# Changing a nanobody against a Sorangium SCP2 domain

The target is an SCP2 domain-containing protein from Sorangium.

Target sequence: MSQARKLIQDLAAGRYDARLRGTRKVCAVQLSEDERVVVEIADGSFGIAPEGAIEDCQISCSLDDFLRIFRGEQNLITAIMQGRVGVRGDLGVAQMFQSVFSPGDQQAPEATR

Starting nanobody, numbered sequentially like the target: QVQLQESGGGLVQAGGSLRLSCAASGSIFRIFNADWDRQAPGKQRELVATINDDGSTEYADSVKGRFTISRDNAKNTVYLQMNSLKPEDTAVYYCNAAILVVNGGFTDYWGQGTQVTVSS

The two are predicted to dock like this:
């Protein structure tokens, strides 16, 4: 399992967002010639798209940029303007994926044990 | 800085109609889910109508067949057409929406509310 696929599975695990009912979007992320992860939002649920899903957009970037973008550490539009990230298809969908998968601060203060 | 502003409230006789508007202003990429809620004096706030990203709608039983939610994405505006109004529909009506802001994230916004008063 690739590091990118693992990150998406971790971010998507058990998530449902009622605000995204009726939203069905698919975004492919091409990390290298041989490495690709296809991400989906399906009627409020988050996950890896089934094989053969029709893509609304394709993002091309390095693994490092992918990890920073999906962790909310790098702005997608800024990276596009710097030429580090390519987008084909619907740019709004690409920004949507970055925004909804990026959980912000996921680390809660842990009680001392 | 996205803001939602309701308009179209007022005083109307029973059996009459009103059309509420909820206009979103700011650098908006897309409005996803949007709702109308209402709160009458002394009552809990209740969900009245929902419109989803694909245009599908849901209504509270108390308003089915009388109210219609709709949206105009080009104007970033959500509407509530209220027909066959009853005194029981008297309330402050609030809109809320999940909005993707250009280069600013995805979050919920709420309006300030508009008063609807239905006289018998």
């Amino acid at each position: 399992m690739s590091q990118a696929r693992k990150l998406i599975q971790d971010l998507a695990a058990g998530r449902y967002d009622a605000r995204l009912r009726g939203t069905r979007k698919v975004c492919a992320v091409q990390l290298s010639e041989d490495e690709r992860v296809v991400v989906e939002i399906a009627d409020g649920s988050f996950g890896i798209a089934p094989e053969g899903a029709i893509e609304d957009c394709q993002i091309s970037c390095s693994l490092d940029d992918f990890l920073r973008i999906f962790r909310g550490e790098q702005n997608l539009i800024t990276a596009i303007m710097q030429g580090r990230v390519g987008v084909r298809g619907d740019l709004g969908v690409a920004q949507m994926f970055q925004s909804v998968f990026s959980p912000g601060d996921q680390q809660a203060p842990e009680a001392t044990r | 800085q996205v803001q939602l502003q309701e308009s179209g409230g007022g005083l109307v006789q029973a059996g009459g109609s009103l059309r509420l508007s909820c206009a979103a202003s700011g650098s908006i990429f897309r409005i996803f889910n949007a709702d109308w809620d209402r709160q009458a004096p002394g009552k809990q706030r209740e969900l009245v109508a929902t419109i989803n990203d694909d245009g599908s709608t849901e209504y509270a039983d108390s308003v089915k067949g009388r109210f219609t939610i709709s949206r105009d994405n080009a104007k970033n505006t959500v509407y509530l057409q209220m027909n066959s109004l009853k005194p029981e529909d008297t309330a402050v009506y609030y809109c809320n929406a999940a909005i993707l802001v250009v280069n600013g994230g995805f979050t919920d916004y709420w309006g300030q509310g508009t008063q609807v008063t239905v006289s018998s």

All structures and binding effects here are computed, and experiments would be needed to confirm them.

## Round 1

Q: Is there any binding benefit from changing the binder's Phe32 to Met and Asp108 to Ser?

A: None; the pair is a large predicted liability. In the starting design, Phe32 in CDR1 rests against the target's Leu20 and Met96, and Asp108 in CDR3 forms a salt bridge with target Arg19. Without the ring and the charge, no reliable binding pose emerges, though either loss could be responsible.

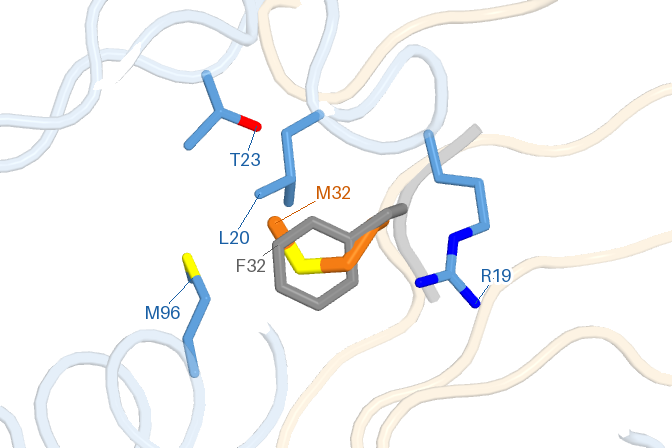
Phe32 to Met near target Arg19, Leu20, Thr23 and Met96, with the old side chain gray, the new one orange and target residues blue. Dashes in these pictures mark polar contacts in a single prediction; some don't hold up in repeat predictions, and the text doesn't count them.

## Round 2

Q: Does Ser56 to Thr hurt or help binding?

A: Neither, by prediction. This CDR2 position makes no lasting target contact with either side chain, so the added methyl probably has little to act on. The starting design remains the parent sequence.

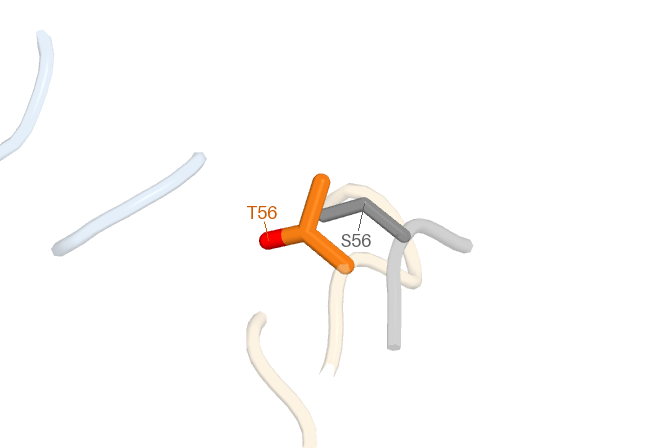
Ser56 to Thr, with no target residue close enough to draw.

## Round 3

Q: Should Asn52 to Tyr and Ala98 to Gln go into affinity maturation?

A: No; together they are predicted to undermine binding. Tyr52 still touches target Arg21 and adds Gly22, while Gln98 stays against target Arg19. The binder's Phe106 gains a backbone hydrogen bond to Arg19, but its Asn33 and Asp108 both lose hold of that arginine. The larger Gln98 may disturb this network, although it is not tested alone.

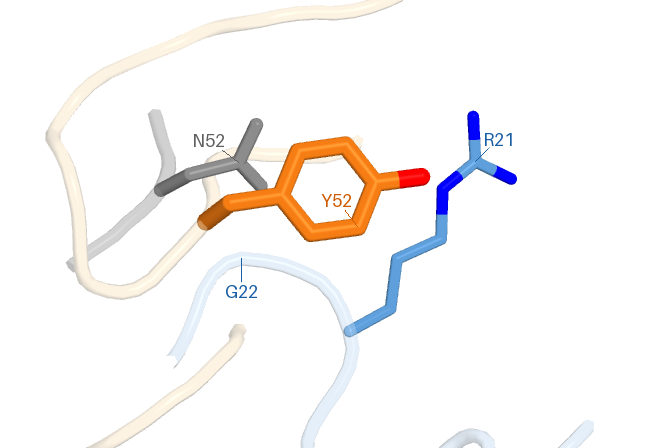
Asn52 to Tyr beside target Arg21 and Gly22.

## Round 4

Q: Does Phe32 to Tyr bring any binding benefit?

A: Yes, a predicted benefit, and Tyr32 enters the parent sequence. Both rings lie against target Leu20 and Met96. Tyrosine adds a polar hydroxyl, but no new contact appears to explain the gain.

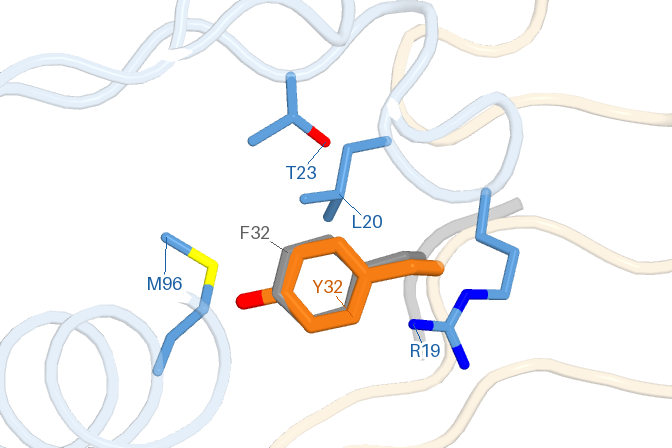
Phe32 to Tyr near target Arg19, Leu20, Thr23 and Met96.

## Round 5

Q: Do Phe29 to Met and Asp108 to Phe hurt or help?

A: They hurt predicted binding greatly. In the parent sequence, Phe29 leans on the target's helical Gly92 and Gln95, and Asp108 pairs with target Arg19. The variant cannot be placed reliably on the target. Phenylalanine cannot form the salt bridge, but losing the ring at 29 may also matter.

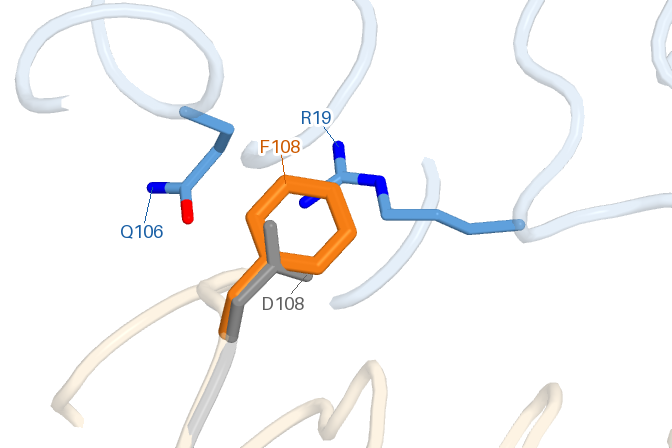
Asp108 to Phe, laid onto the parent's pose, near target Arg19 and Gln106.

## Round 6

Q: Should Asn33 to Gln and Gly105 to Thr be carried forward?

A: Yes; they boost modelled binding and join the parent sequence. Gln33 keeps the backbone pairing and packing with target Arg19 and adds a hydrogen bond to the backbone of target Ala18, plausibly through its longer reach. Gly105 grazes target Gln95 and Ser99, whereas Thr105 has no stable partner.

Nearby, binder Gly104 gains a backbone hydrogen bond to Ser99, while binder Val101 and Asn103 lose theirs to Gln95, and Asn103 leaves target Ile77. Neither change can be credited alone.

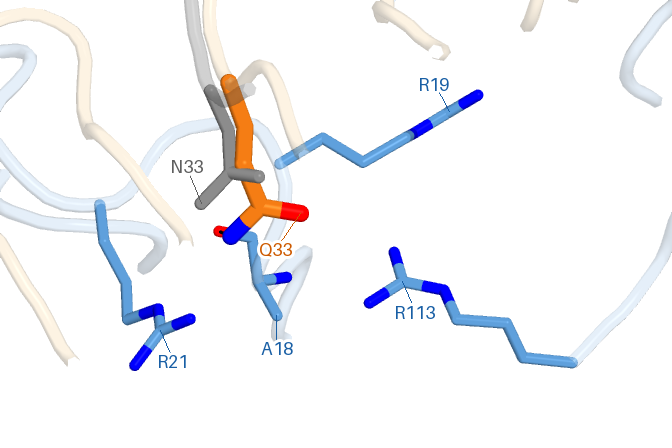
Asn33 to Gln among target Ala18, Arg19, Arg21 and Arg113.

## Round 7

Q: Is there any benefit from Asp54 to Thr?

A: None; it is a large predicted liability. Both residues touch target Gly22, but binder Gln33 loses its bond to target Ala18. A negative charge may suit this arginine-rich target loop, though the local contact does not explain so steep a drop.

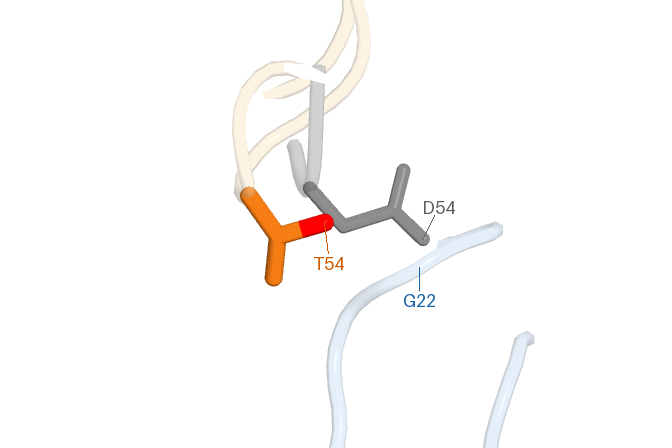
Asp54 to Thr beside target Gly22.

## Round 8

Q: Does Val102 to Ala hurt or help?

A: It hurts predicted binding. Val102 only brushes target Ile77. Ala102 gains a backbone hydrogen bond to target Gln95, but binder Leu100 loses its packing there. Valine may help shape CDR3 in a way the new bond cannot replace.

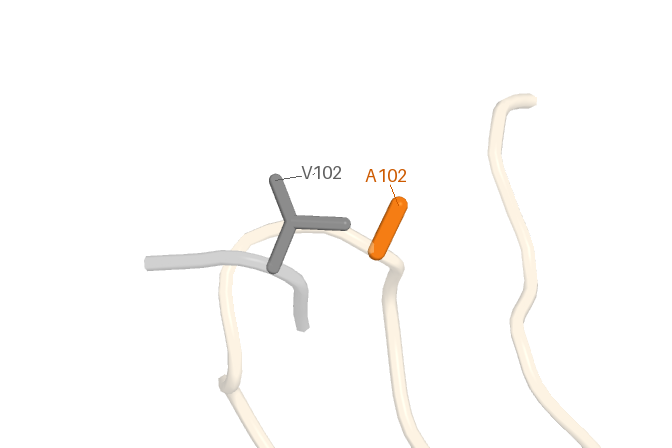
Val102 to Ala, with no target residue near enough to show.

## Round 9

Q: Should Thr50 to Ile and Asp54 to Asn go into affinity maturation?

A: No; they are expected to weaken binding. Ile50 skims target Arg21, as threonine does, and also Arg113, while Asn54 stays against target Gly22. Binder Asp35 loses its salt bridge with Arg113. Isoleucine may disturb that pair, or the missing charge at 54 may be the cost.

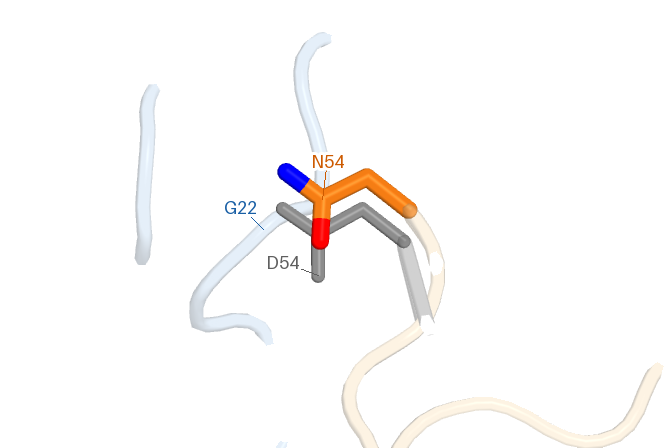
Asp54 to Asn beside target Gly22.

## Round 10

Q: Does binding gain anything from Asn52 to Gln with Asp53 to Asn?

A: Nothing; the predicted loss is large. Gln52 still meets target Arg21. Asn53 keeps a hydrogen bond to target Thr23 but loses the packing there and the backbone pairing with Arg21.

The binder shifts: its Gln33 loses hydrogen bonds to target Ala18 and Arg19, and its Glu58 loses a salt bridge with Arg21. A new contact between binder Leu100 and target Gly92 apparently does not compensate.

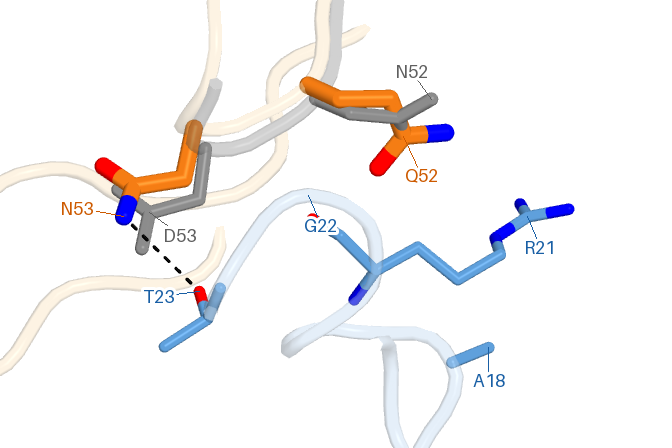
Asp53 to Asn and Asn52 to Gln near target Ala18, Arg21, Gly22 and Thr23.

## Round 11

Q: Does Tyr32 to Leu hurt or help?

A: It hurts modelled binding greatly. Tyr32 sits against target Leu20 and Met96, and with leucine no dependable pose is found. As with the Met32 variant, a hydrophobic side chain seems insufficient, suggesting that this site needs a flat aromatic ring.

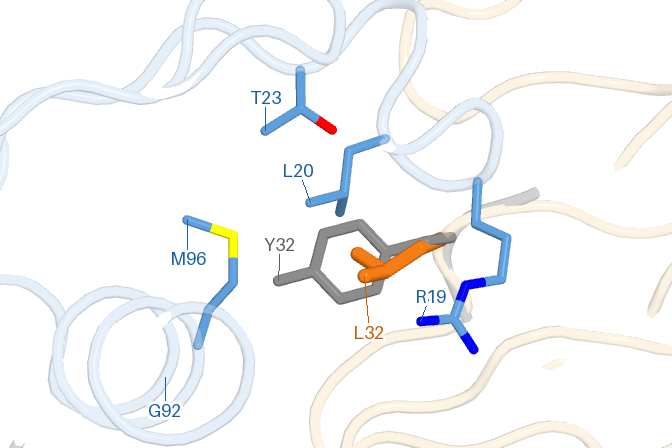
Tyr32 to Leu, laid onto the parent's pose, near target Leu20, Thr23 and Met96.

## Round 12

Q: Should Asp53 to Asn be adopted on its own?

A: No; it is predicted to undermine binding severely. Asn53 retains the hydrogen bonds to target Arg21 and Thr23 but no longer nestles against Thr23. Binder Gln33 loses its bonds to target Ala18 and Arg19, and binder Phe29 leaves target Gln95, although Leu100 reaches target Gly92. Since Asp and Asn are similar in shape, the charge probably matters.

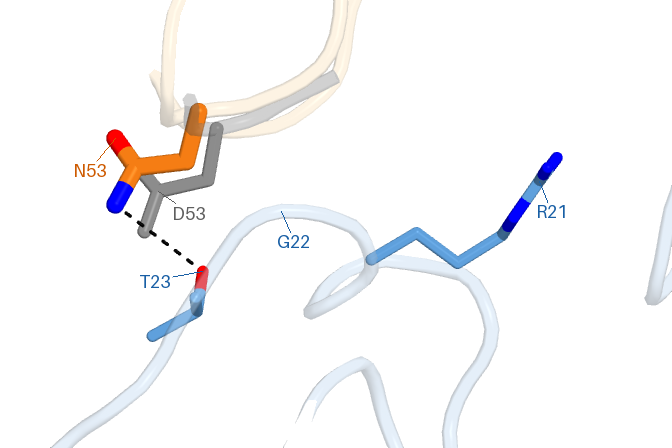
Asp53 to Asn beside target Arg21, Gly22 and Thr23.

## Round 13

Q: Is there any benefit from Tyr32 to Phe with Thr107 to Ser?

A: None; the pair is a predicted liability. Phe32 keeps the contacts with target Leu20 and Met96. Thr107 lightly touches target Arg19, Gln106 and Ala108, and serine reaches only Arg19. Binder Gln33 loses its bond to target Ala18, and binder Arg30 comes near target Lys25, where the positive charges may repel.

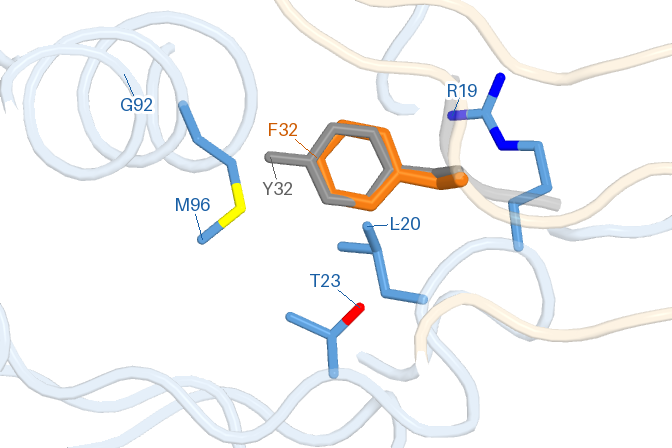
Tyr32 to Phe near target Leu20, Thr23 and Met96.

## Round 14

Q: Do Tyr32 to Phe and Thr105 to Tyr hurt or help?

A: They hurt computed binding. Phe32 adds target Thr23 to its contacts, Tyr105 reaches target Gln106 where threonine has no partner, and binder Val101 regains its bond to target Gln95. However, the pose moves, parting binder Asp35 from target Arg113 and bringing binder Arg30 near target Lys25. This fits round 4's preference for Tyr32, but leaves the effect of Tyr105 unknown.

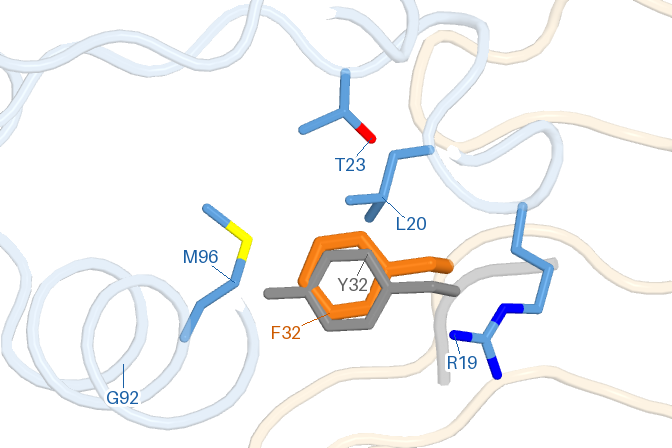
Tyr32 to Phe among target Arg19, Leu20, Thr23, Gly92 and Met96.

## Round 15

Q: Should Phe106 to Leu go into affinity maturation?

A: No; it sharply reduces predicted binding. Phe106 lies against target Arg19, Leu20 and Val100, and leucine misses Val100. Leu106 gains backbone hydrogen bonds to target Arg19 and Ser99, and binder Leu100 meets target Gly92, but binder Gln33 and Gly104 lose their bonds to Ala18 and Ser99. The larger ring probably spans the target's loop and helix better.

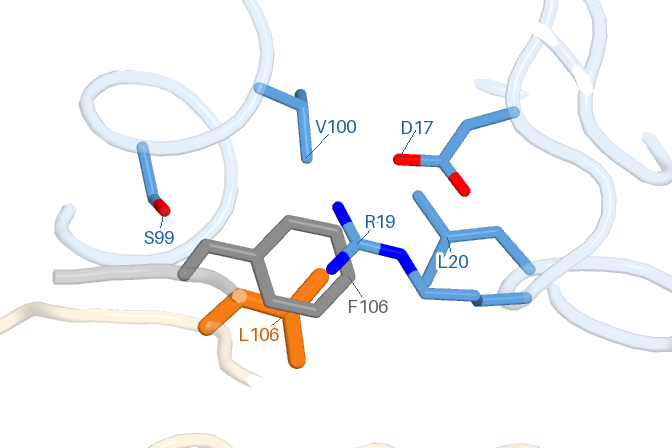
Phe106 to Leu among target Asp17, Arg19, Leu20, Ser99 and Val100.

## Round 16

Q: Does Thr107 to Tyr bring any benefit?

A: None; it is a predicted liability. Tyrosine trades threonine's light contacts for packing against the target's Gln107 and Pro109, and binder Val102 gains a backbone hydrogen bond to target Gln95. These contacts do not explain the decline.

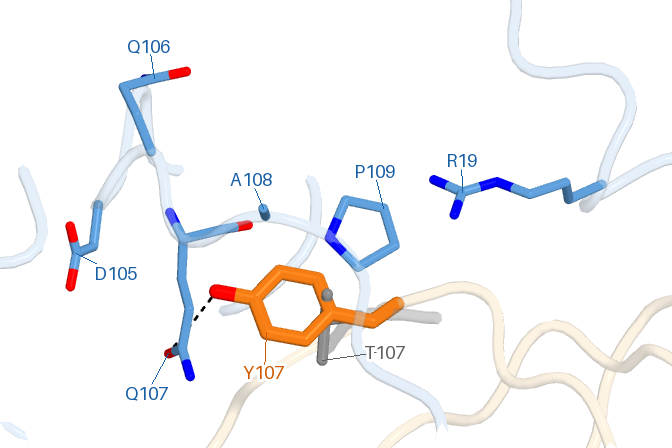
Binder Thr107 to Tyr near target Arg19, Gln106, Gln107, Ala108 and Pro109.

## The resulting design

The best design carries Phe32 to Tyr, Asn33 to Gln and Gly105 to Thr. It is predicted to bind far better than the start, with moderate confidence in the modelled interface.

Final sequence: QVQLQESGGGLVQAGGSLRLSCAASGSIFRIYQADWDRQAPGKQRELVATINDDGSTEYADSVKGRFTISRDNAKNTVYLQMNSLKPEDTAVYYCNAAILVVNGTFTDYWGQGTQVTVSS

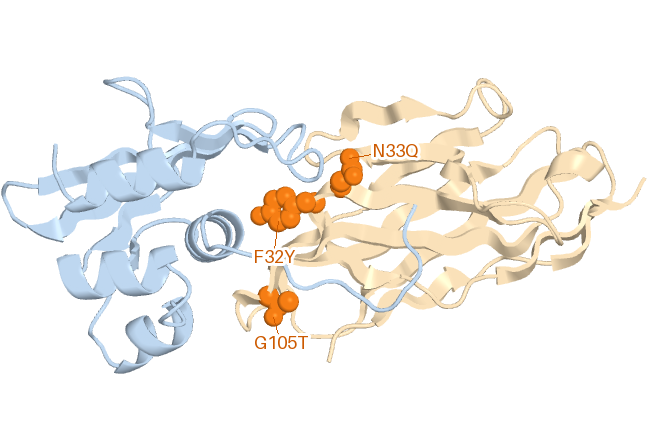
The final complex, with the target pale blue, the binder pale orange and the changed side chains as orange spheres.

## What this target wants

The predictions favor a binder that grips the target's Ala18 to Thr23 loop and the helical surface beside it. They favor aromatic rings around target Leu20: tyrosine at binder position 32, also touching Met96, and phenylalanine at 106, also touching Val100. The binder's Phe29 and Leu100 add packing on the helical surface, and its Gln33, favored together with Thr105, hydrogen bonds to the loop's backbone.

The preferred models also meet the target's arginines with acids: binder Asp108 with Arg19, Glu58 with Arg21 and Asp35 with Arg113. Binder Asp53 and Asp54 appear important too, even without salt bridges.

The predictions argue against non-aromatic residues at binder positions 32 and 106, neutral replacements for Asp53 or Asp54, alanine at 102 and tyrosine at 107. Replacing Asp108 or enlarging Asn52 and Ala98 also looks risky, though those changes are seen only in pairs.